# A minibinder for a NadR/Ttd14 AAA domain

How do you cover an oily patch of protein when its border is charged? Nonpolar side chains need shapes that fit together, while charges need either a partner or access to water. That is the problem posed by our target, a NadR/Ttd14 AAA domain-containing protein from Gammaproteobacteria, whose site is a largely nonpolar helical surface edged with glutamates.

Here is the target: MIKILVTGVFASGKTSLVSSLKSELENAGKKVAVFSEVARDCPLDLNLEQNPVSTSWLVMRQVRNEIELVDGNYDFIIFDRGIPDIIAHTKYTLKDNQEEQWFYDELEKLGKASLNNFHYVFLSKRSDKFIIEIDGMRLNDINYQKNLEEIHRNYLDKQSVEFTTLVEKNSDRLGQILSLII

And here is our 64-residue starting binder: MDEEEYKEFLKKLLKAKKKGDDDKIEKYIEEFFEDMDEPPDDFFEENKEAIKNFLNILVSFLAK

The predicted pose of the binder on its target:
């Protein structure tokens, strides 16, 4: 069983890519599970209004998803976003006080533990060619997306874990992923 | 898990933390994961300490 994380800023084509990857693996006779991003189901304030309570809900739901299918008969489990995505949003909204910094530091450590459980980590990048989905006050802000991407990349680099940056052209990303996992 | 269930879980952790009851903290964390259809093996055990540390910091933050 192979666990794959597809991580990256909003509106970077991850969901369509994950859907295409699932279809190709299933056409090859593989049993595939997909976990969608956990933020969709969160009843608390998200995006720019994230706080330690809402962040902890996202994290605990993500951890639950990461452990729920360990004994399933799946060839592949694909995660559309993960703890690095939660970390990027948390860092962006982090207030300049010691207690929130301690919370963030522990979140980074948990994120590293989660990253070590994936066989493959793929980082998608923003492109002006993707449609920005409007979901709340700030999701279509290009500067916001760019800032999140920088935080996201810096976090992954800091963890000293292996990850693959996906090529910009969405039609080439599927081939890139398949060449590495097959 | 809905919002009310999660808040109740945090309240239990906060009460145990204020009493310094590490055994109850560990018990409540384990109970949170016991409701899963399939119990985890390697991933949960490898990450249990990281999960505990994260929740302890969260609860300490909320206690203030």

Nothing you will see was made or tested; structures and binding effects alike are computed predictions.

At the outset, the binder's third helix lays I51, F54, I57, L58 and F61 along the target, against residues including P52, V59, M60, F103 and L110. Its first helix reaches the target's L44 and W57, and its second helix and the following loop cover the target's I67. Each step alters the working design, meaning the best one so far.

## The third helix and the loop before it

If D37->Y, N47->G and F61->Y go ahead, the working design is predicted to be matched as a binder. Y37 finds the target's R64 and I67, but G47 only grazes the target's A113, where asparagine packed, and Y61 gives up the target's E100. Gains and losses may cancel, and we keep the starting design.

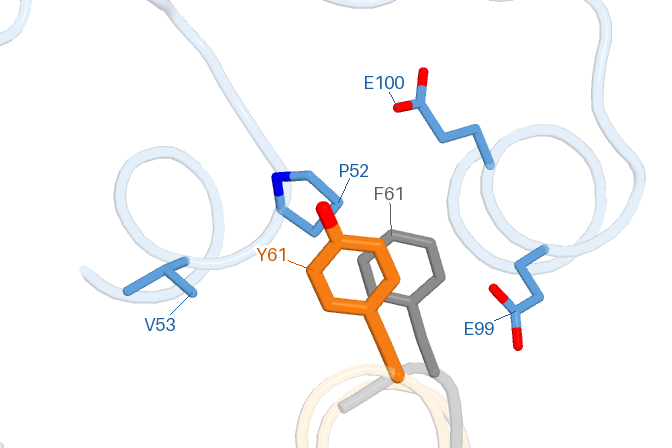
F61->Y beside the target's P52, V53, E99 and E100, with the old side chain gray, the new one orange and target residues blue. The close-ups each come from a single predicted structure, whose polar contacts are dashed; only those that persist from model to model count as bonds in the text.

The thing to know about A50->L with F54->L is that the pair leaves the predicted interaction about as strong. The binder sits differently, though. L50 has no lasting contact, and L54 meets the target's M60 instead of the patch around F103 and L107. With the whole pose shifted, we learn little about either side chain, and keep neither.

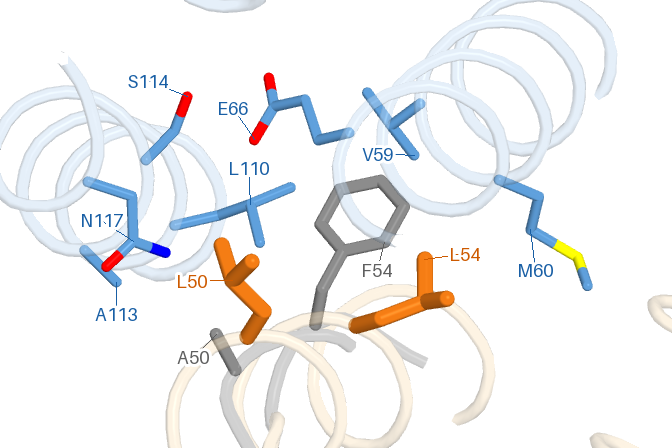
F54->L and A50->L, with the old binder laid onto the new pose, near the target's V59, M60 and L110.

Once L10->F, D41->E and F54->I are made, the binder is expected to grip about as tightly as the working design. Treat that cautiously, because the model cannot place this variant reliably. We cannot tell whether isoleucine covers what F54 did, so we move on without these changes.

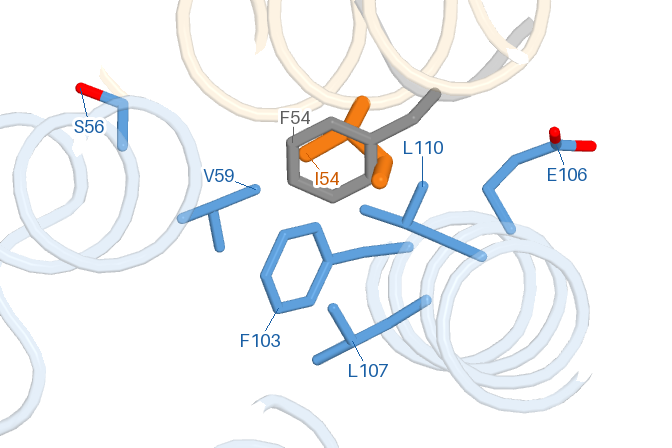
F54->I with the target's S56, V59, F103, E106, L107 and L110.

Next we note P39->G. Predicted affinity worsens. The binder's proline has no stable target contact, and the variant's placement is uncertain, so contacts offer no explanation. Perhaps glycine loosens a loop that proline stiffens. The proline stays.

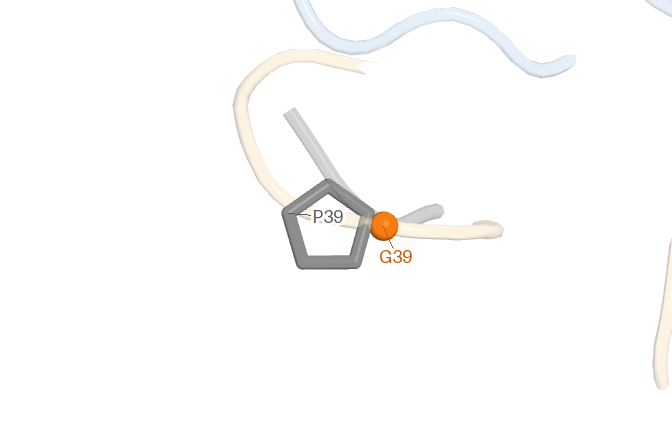
P39->G, with no target residue close enough to be drawn.

The predicted affinity of the variant with F43->E and N47->L comes out far ahead of the working design. Asparagine at 47 packed only against the target's A113; leucine reaches I67 and S114 as well. Meanwhile E43 gives up the phenylalanine's packing on the target's I67 and N117, and the binder's F44 picks up N117. A nonpolar side chain plausibly suits this spot better than an amide, but we cannot divide the credit. Both changes enter the working design.

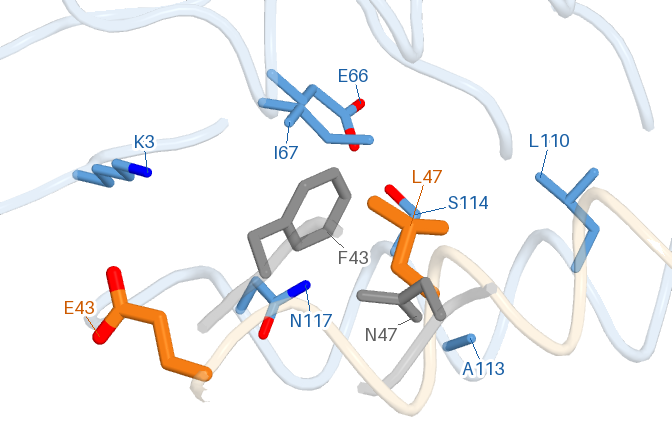
N47->L and F43->E near the target's K3, I67, A113, S114 and N117.

## The first helix and the central patch

Carrying M1->E and L10->F, the binder is predicted to bind far worse than the working design. F10 now packs against the target's V53, but E1 loses the methionine's light touch on the target's W57 and R64. Farther off, the binder's D37 loses a backbone hydrogen bond to the target's E68. These shifts hardly explain so large a drop, and we discard the pair.

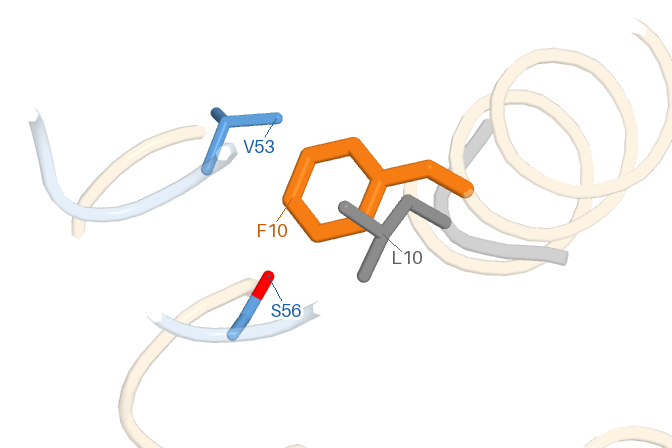
L10->F beside the target's V53 and S56.

If F54->L goes ahead alone, the working design is predicted to be outperformed. Leucine keeps the ring's contacts with the target's V59, F103, E106, L107 and L110, releasing S56. The first helix adjusts too: the binder's Y6 leaves the target's S56, while its E3 regains the target's P43 and L44. The smaller side chain may let the binder settle more comfortably. We keep it. Remember that the same change brought no predicted gain alongside A50->L in the starting design, so context matters.

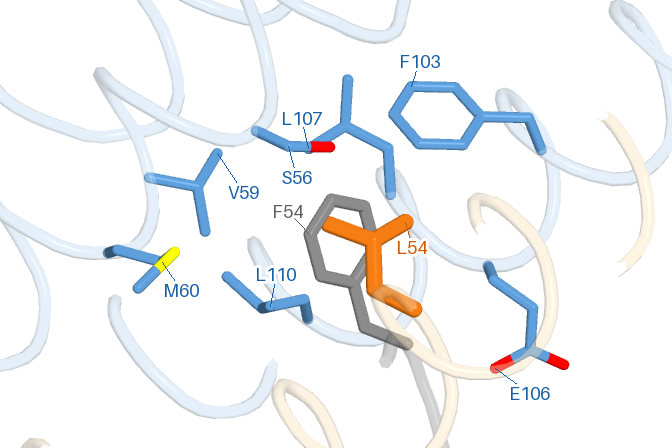
F54->L among the target's S56, V59, F103, E106, L107 and L110.

The thing to know about A50->M is that it weakens the modelled interaction. Alanine packs against the target's L110, and methionine adds K109 and A113. Yet the binder's L54 loses the target's L110, and its E46 loses A113. The longer side chain seems to gain contacts at its neighbours' expense, so alanine stays.

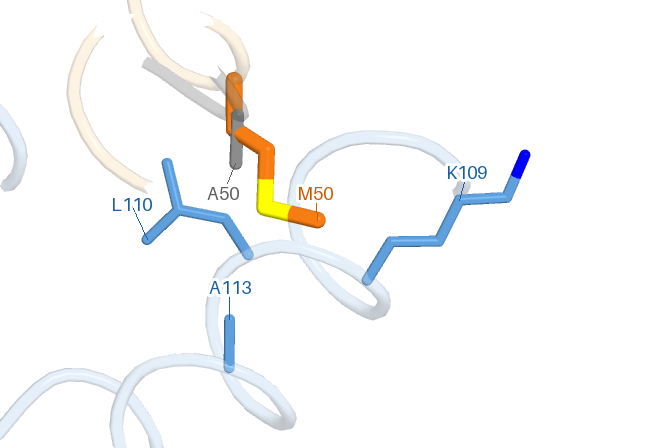
A50->M against the target's K109, L110 and A113.

Once P39->L, I51->V and L58->W are made, the binder is expected to grip far more loosely. No trustworthy pose emerges. In the working design, I51 sits on the target's V59, M60, V63 and L110, and L58 on its P52, V53 and F103. Shrinking one, enlarging the other or losing the proline could each do harm. None is retained.

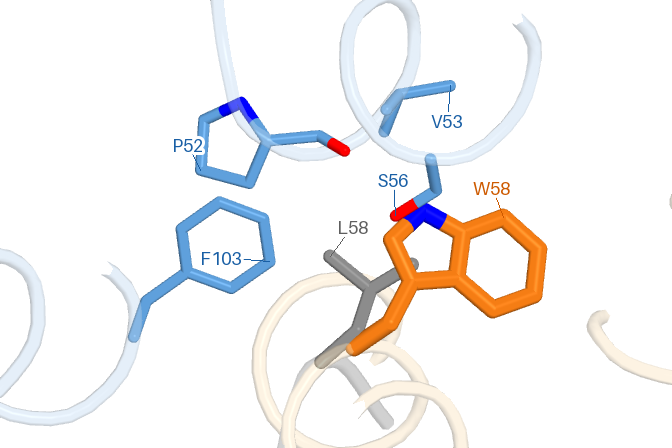
L58->W near the target's P52, V53, S56 and F103.

## The acidic rim and its neighbours

Now we enter E38->N, A50->V and F61->Y. Predicted affinity falls sharply. N38 gains hydrogen bonds to the backbone of the target's L69, V50 adds the target's K109, and Y61 trades the target's E100 for P52. But the binder's Y6 lets go of the target's L44 and V53, and its D37 approaches the target's E68, a like charge. Those costs may outweigh the new bonds. The working design stands.

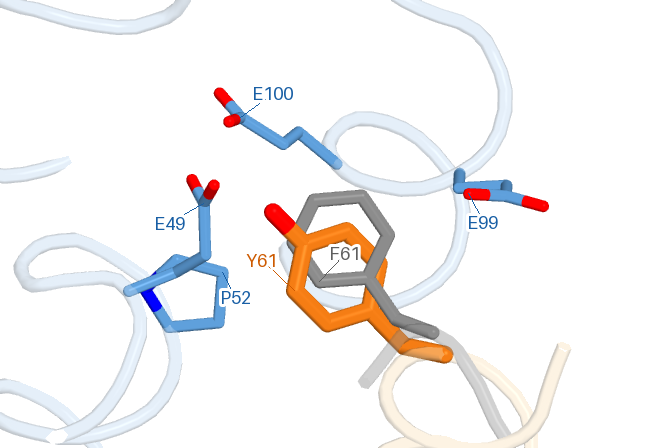
F61->Y near the target's E49, P52, E99 and E100.

With E38->K, N53->R and F61->I, predicted affinity comes out ahead of the working design. Asparagine at 53 already packed against the target's E106, and arginine adds a salt bridge. I61 keeps the target's E99 and E100 and adds P52, while K38 merely brushes the target's L69. Positive charge makes chemical sense on this acidic rim, though no change is tested alone. All three are carried forward.

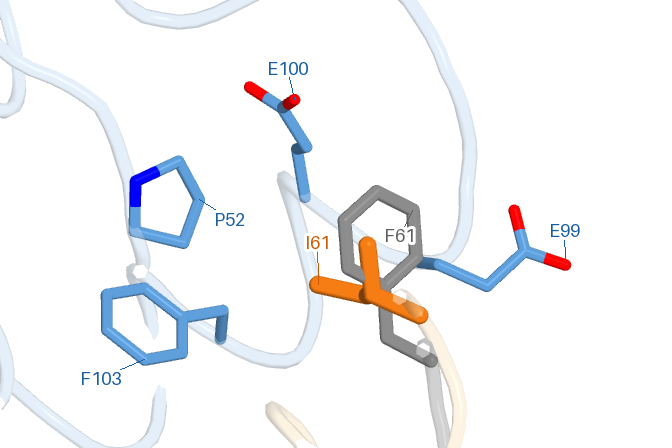
F61->I with the target's P52, E99, E100 and F103.

Carrying I57->V, the binder is predicted to bind much like the working design. The shorter side chain holds the target's W102 and F103 but loses E106, while the binder's L58 and I61 pick up F103. The neighbours appear to compensate. We stay with isoleucine.

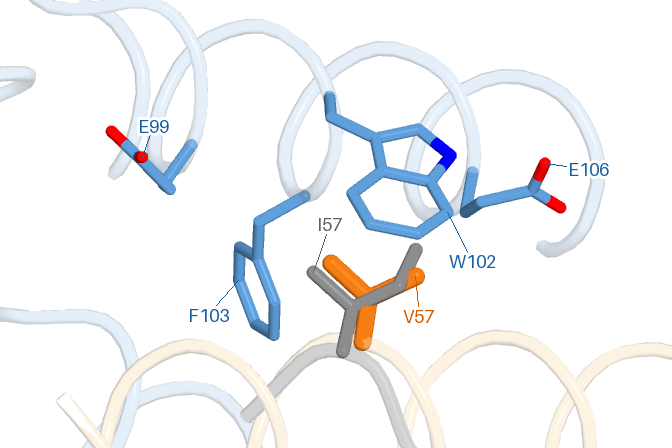
I57->V beside the target's E99, W102, F103 and E106.

## Around the target's M60 and A113

If L55->R goes ahead, the working design is predicted to remain the better binder. Leucine packs on the target's M60, whereas arginine finds no lasting partner, and the binder's E3 and Y6 slip off the target's L44. Methionine offers a charge nothing to pair with, which probably contributes. We keep leucine.

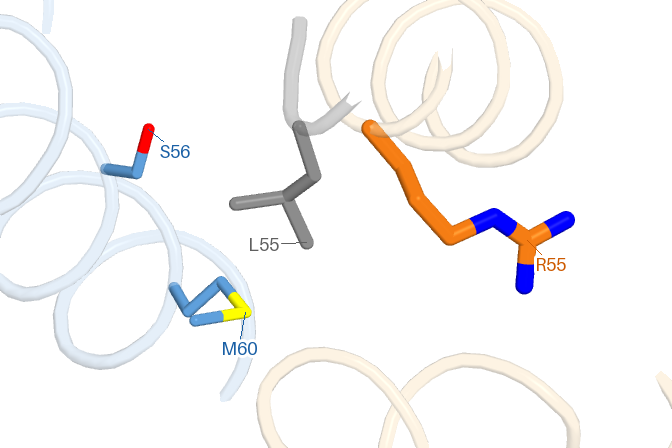
L55->R near the target's S56 and M60.

The thing to know about E43->Q is that it leaves the computed interaction essentially alone. Glutamate has no persistent contact here, and glutamine just skims the target's N117. The charge at this position seems unimportant, and E43 remains.

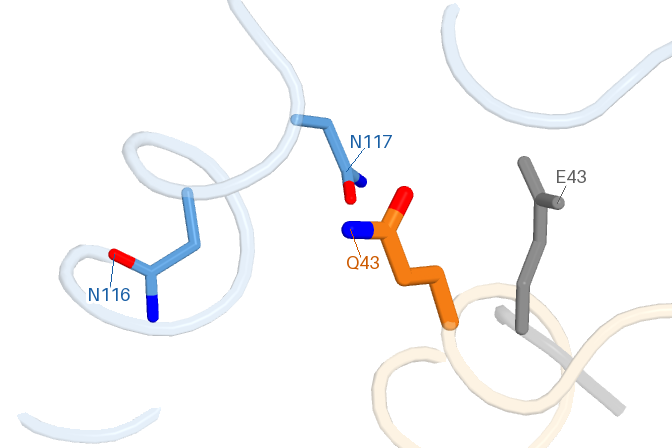
E43->Q beside the target's N116 and N117.

Once L47->I is made, the binder should, by prediction, grip about as tightly as before. Both isomers pack against the target's V63, L110, A113 and S114, although the binder's F32 loses its hold on the target's R64. The spot apparently accepts either branching pattern, and we leave leucine in place.

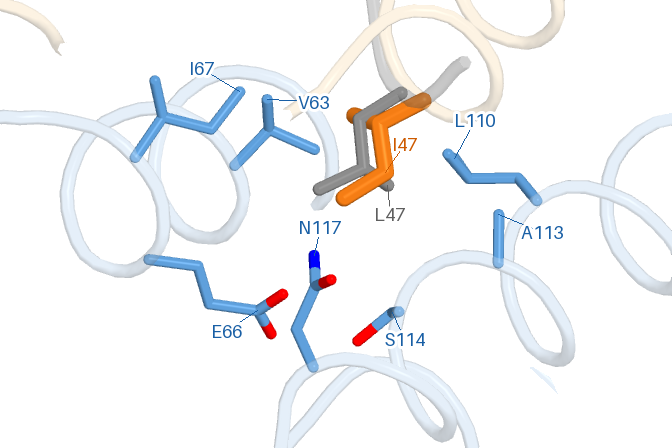
L47->I among the target's V63, I67, L110, A113 and S114.

## The first two helices and the loop

We note K7->L with L14->Q. Predicted affinity declines. Neither original residue holds the target, and of the replacements only L7 grazes the target's V53. The effect may be indirect: the binder's Y6 shifts to the target's S56, losing L44 and its hydrogen bonds to the backbone of V53 and W57. We set both changes aside.

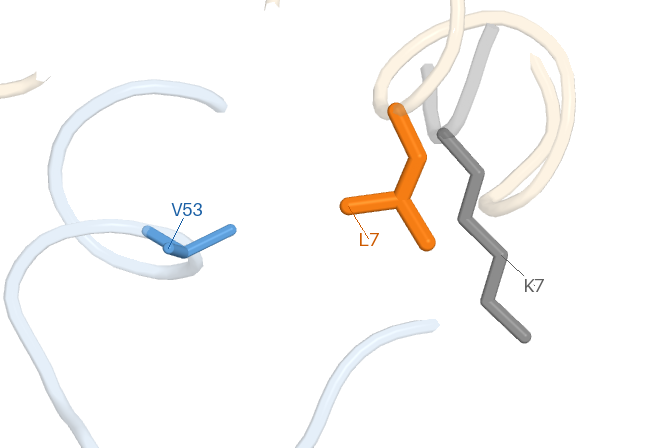
K7->L near the target's V53.

The predicted affinity of the variant with Y6->D, F32->Q and L58->F comes out far behind. D6 makes a salt bridge with the target's R61 and a hydrogen bond to W57, but abandons the tyrosine's packing on L44 and V53 and its bonds to the target's backbone. Q32 keeps the target's M60, and F58 adds the target's S56 and F103. Losing the tyrosine is a plausible cause, though crowding at 58 could also contribute. We keep none of them.

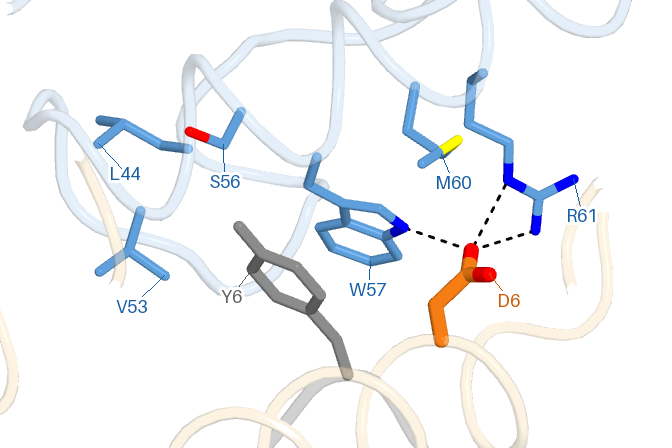
Y6->D with the target's L44, V53, W57 and R61.

Carrying D2->E, F32->E and F44->H, the binder is predicted to bind like the working design. E2, like the aspartate, only brushes the target's P43. E32 preserves packing on the target's M60 and the backbone hydrogen bond to R64. H44 stays on the target's I67 and adds hydrogen bonds to K3 and the backbone of E66. These edge positions seem to tolerate polar residues, but the working design is unchanged.

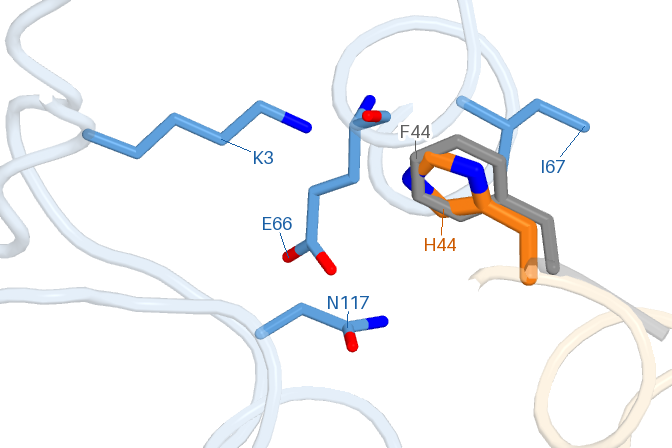
F44->H beside the target's K3, E66, I67 and N117.

## What this surface wants

The best design carries E38->K, F43->E, N47->L, N53->R, F54->L and F61->I. It has a confidently modelled interface and is predicted to bind far better than the starting design.

Here is its sequence: MDEEEYKEFLKKLLKAKKKGDDDKIEKYIEEFFEDMDKPPDDEFEELKEAIKRLLNILVSILAK

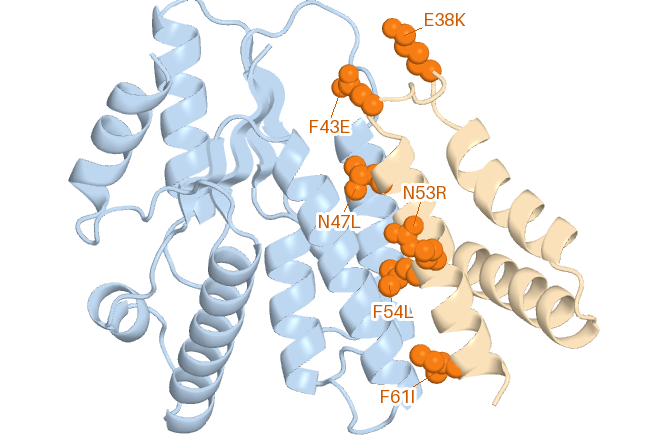
The whole final complex, with the target pale blue, the binder pale orange and side chains that differ from the start as orange spheres.

The predictions favor a run of medium-sized aliphatic side chains on the binder's third helix. That means leucine or isoleucine at 47 by the target's A113, I51 and L55 on the target's M60, and leucine over phenylalanine at 54 against the target's V59 and F103. Isoleucine or valine serves at 57, and L58 and I61 cover the target's P52.

Around that core, the favored design pairs its R53 and K64 with the target's E106 and E99, and keeps Y6 against the target's L44, V53 and W57. Binder positions 32, 43 and 44 look more forgiving.

The predictions argue against glycine at binder position 39, a long side chain at 50, arginine at 55, and combinations that displace Y6. Above all, they favor judging each new contact by what its neighbours give up to make room.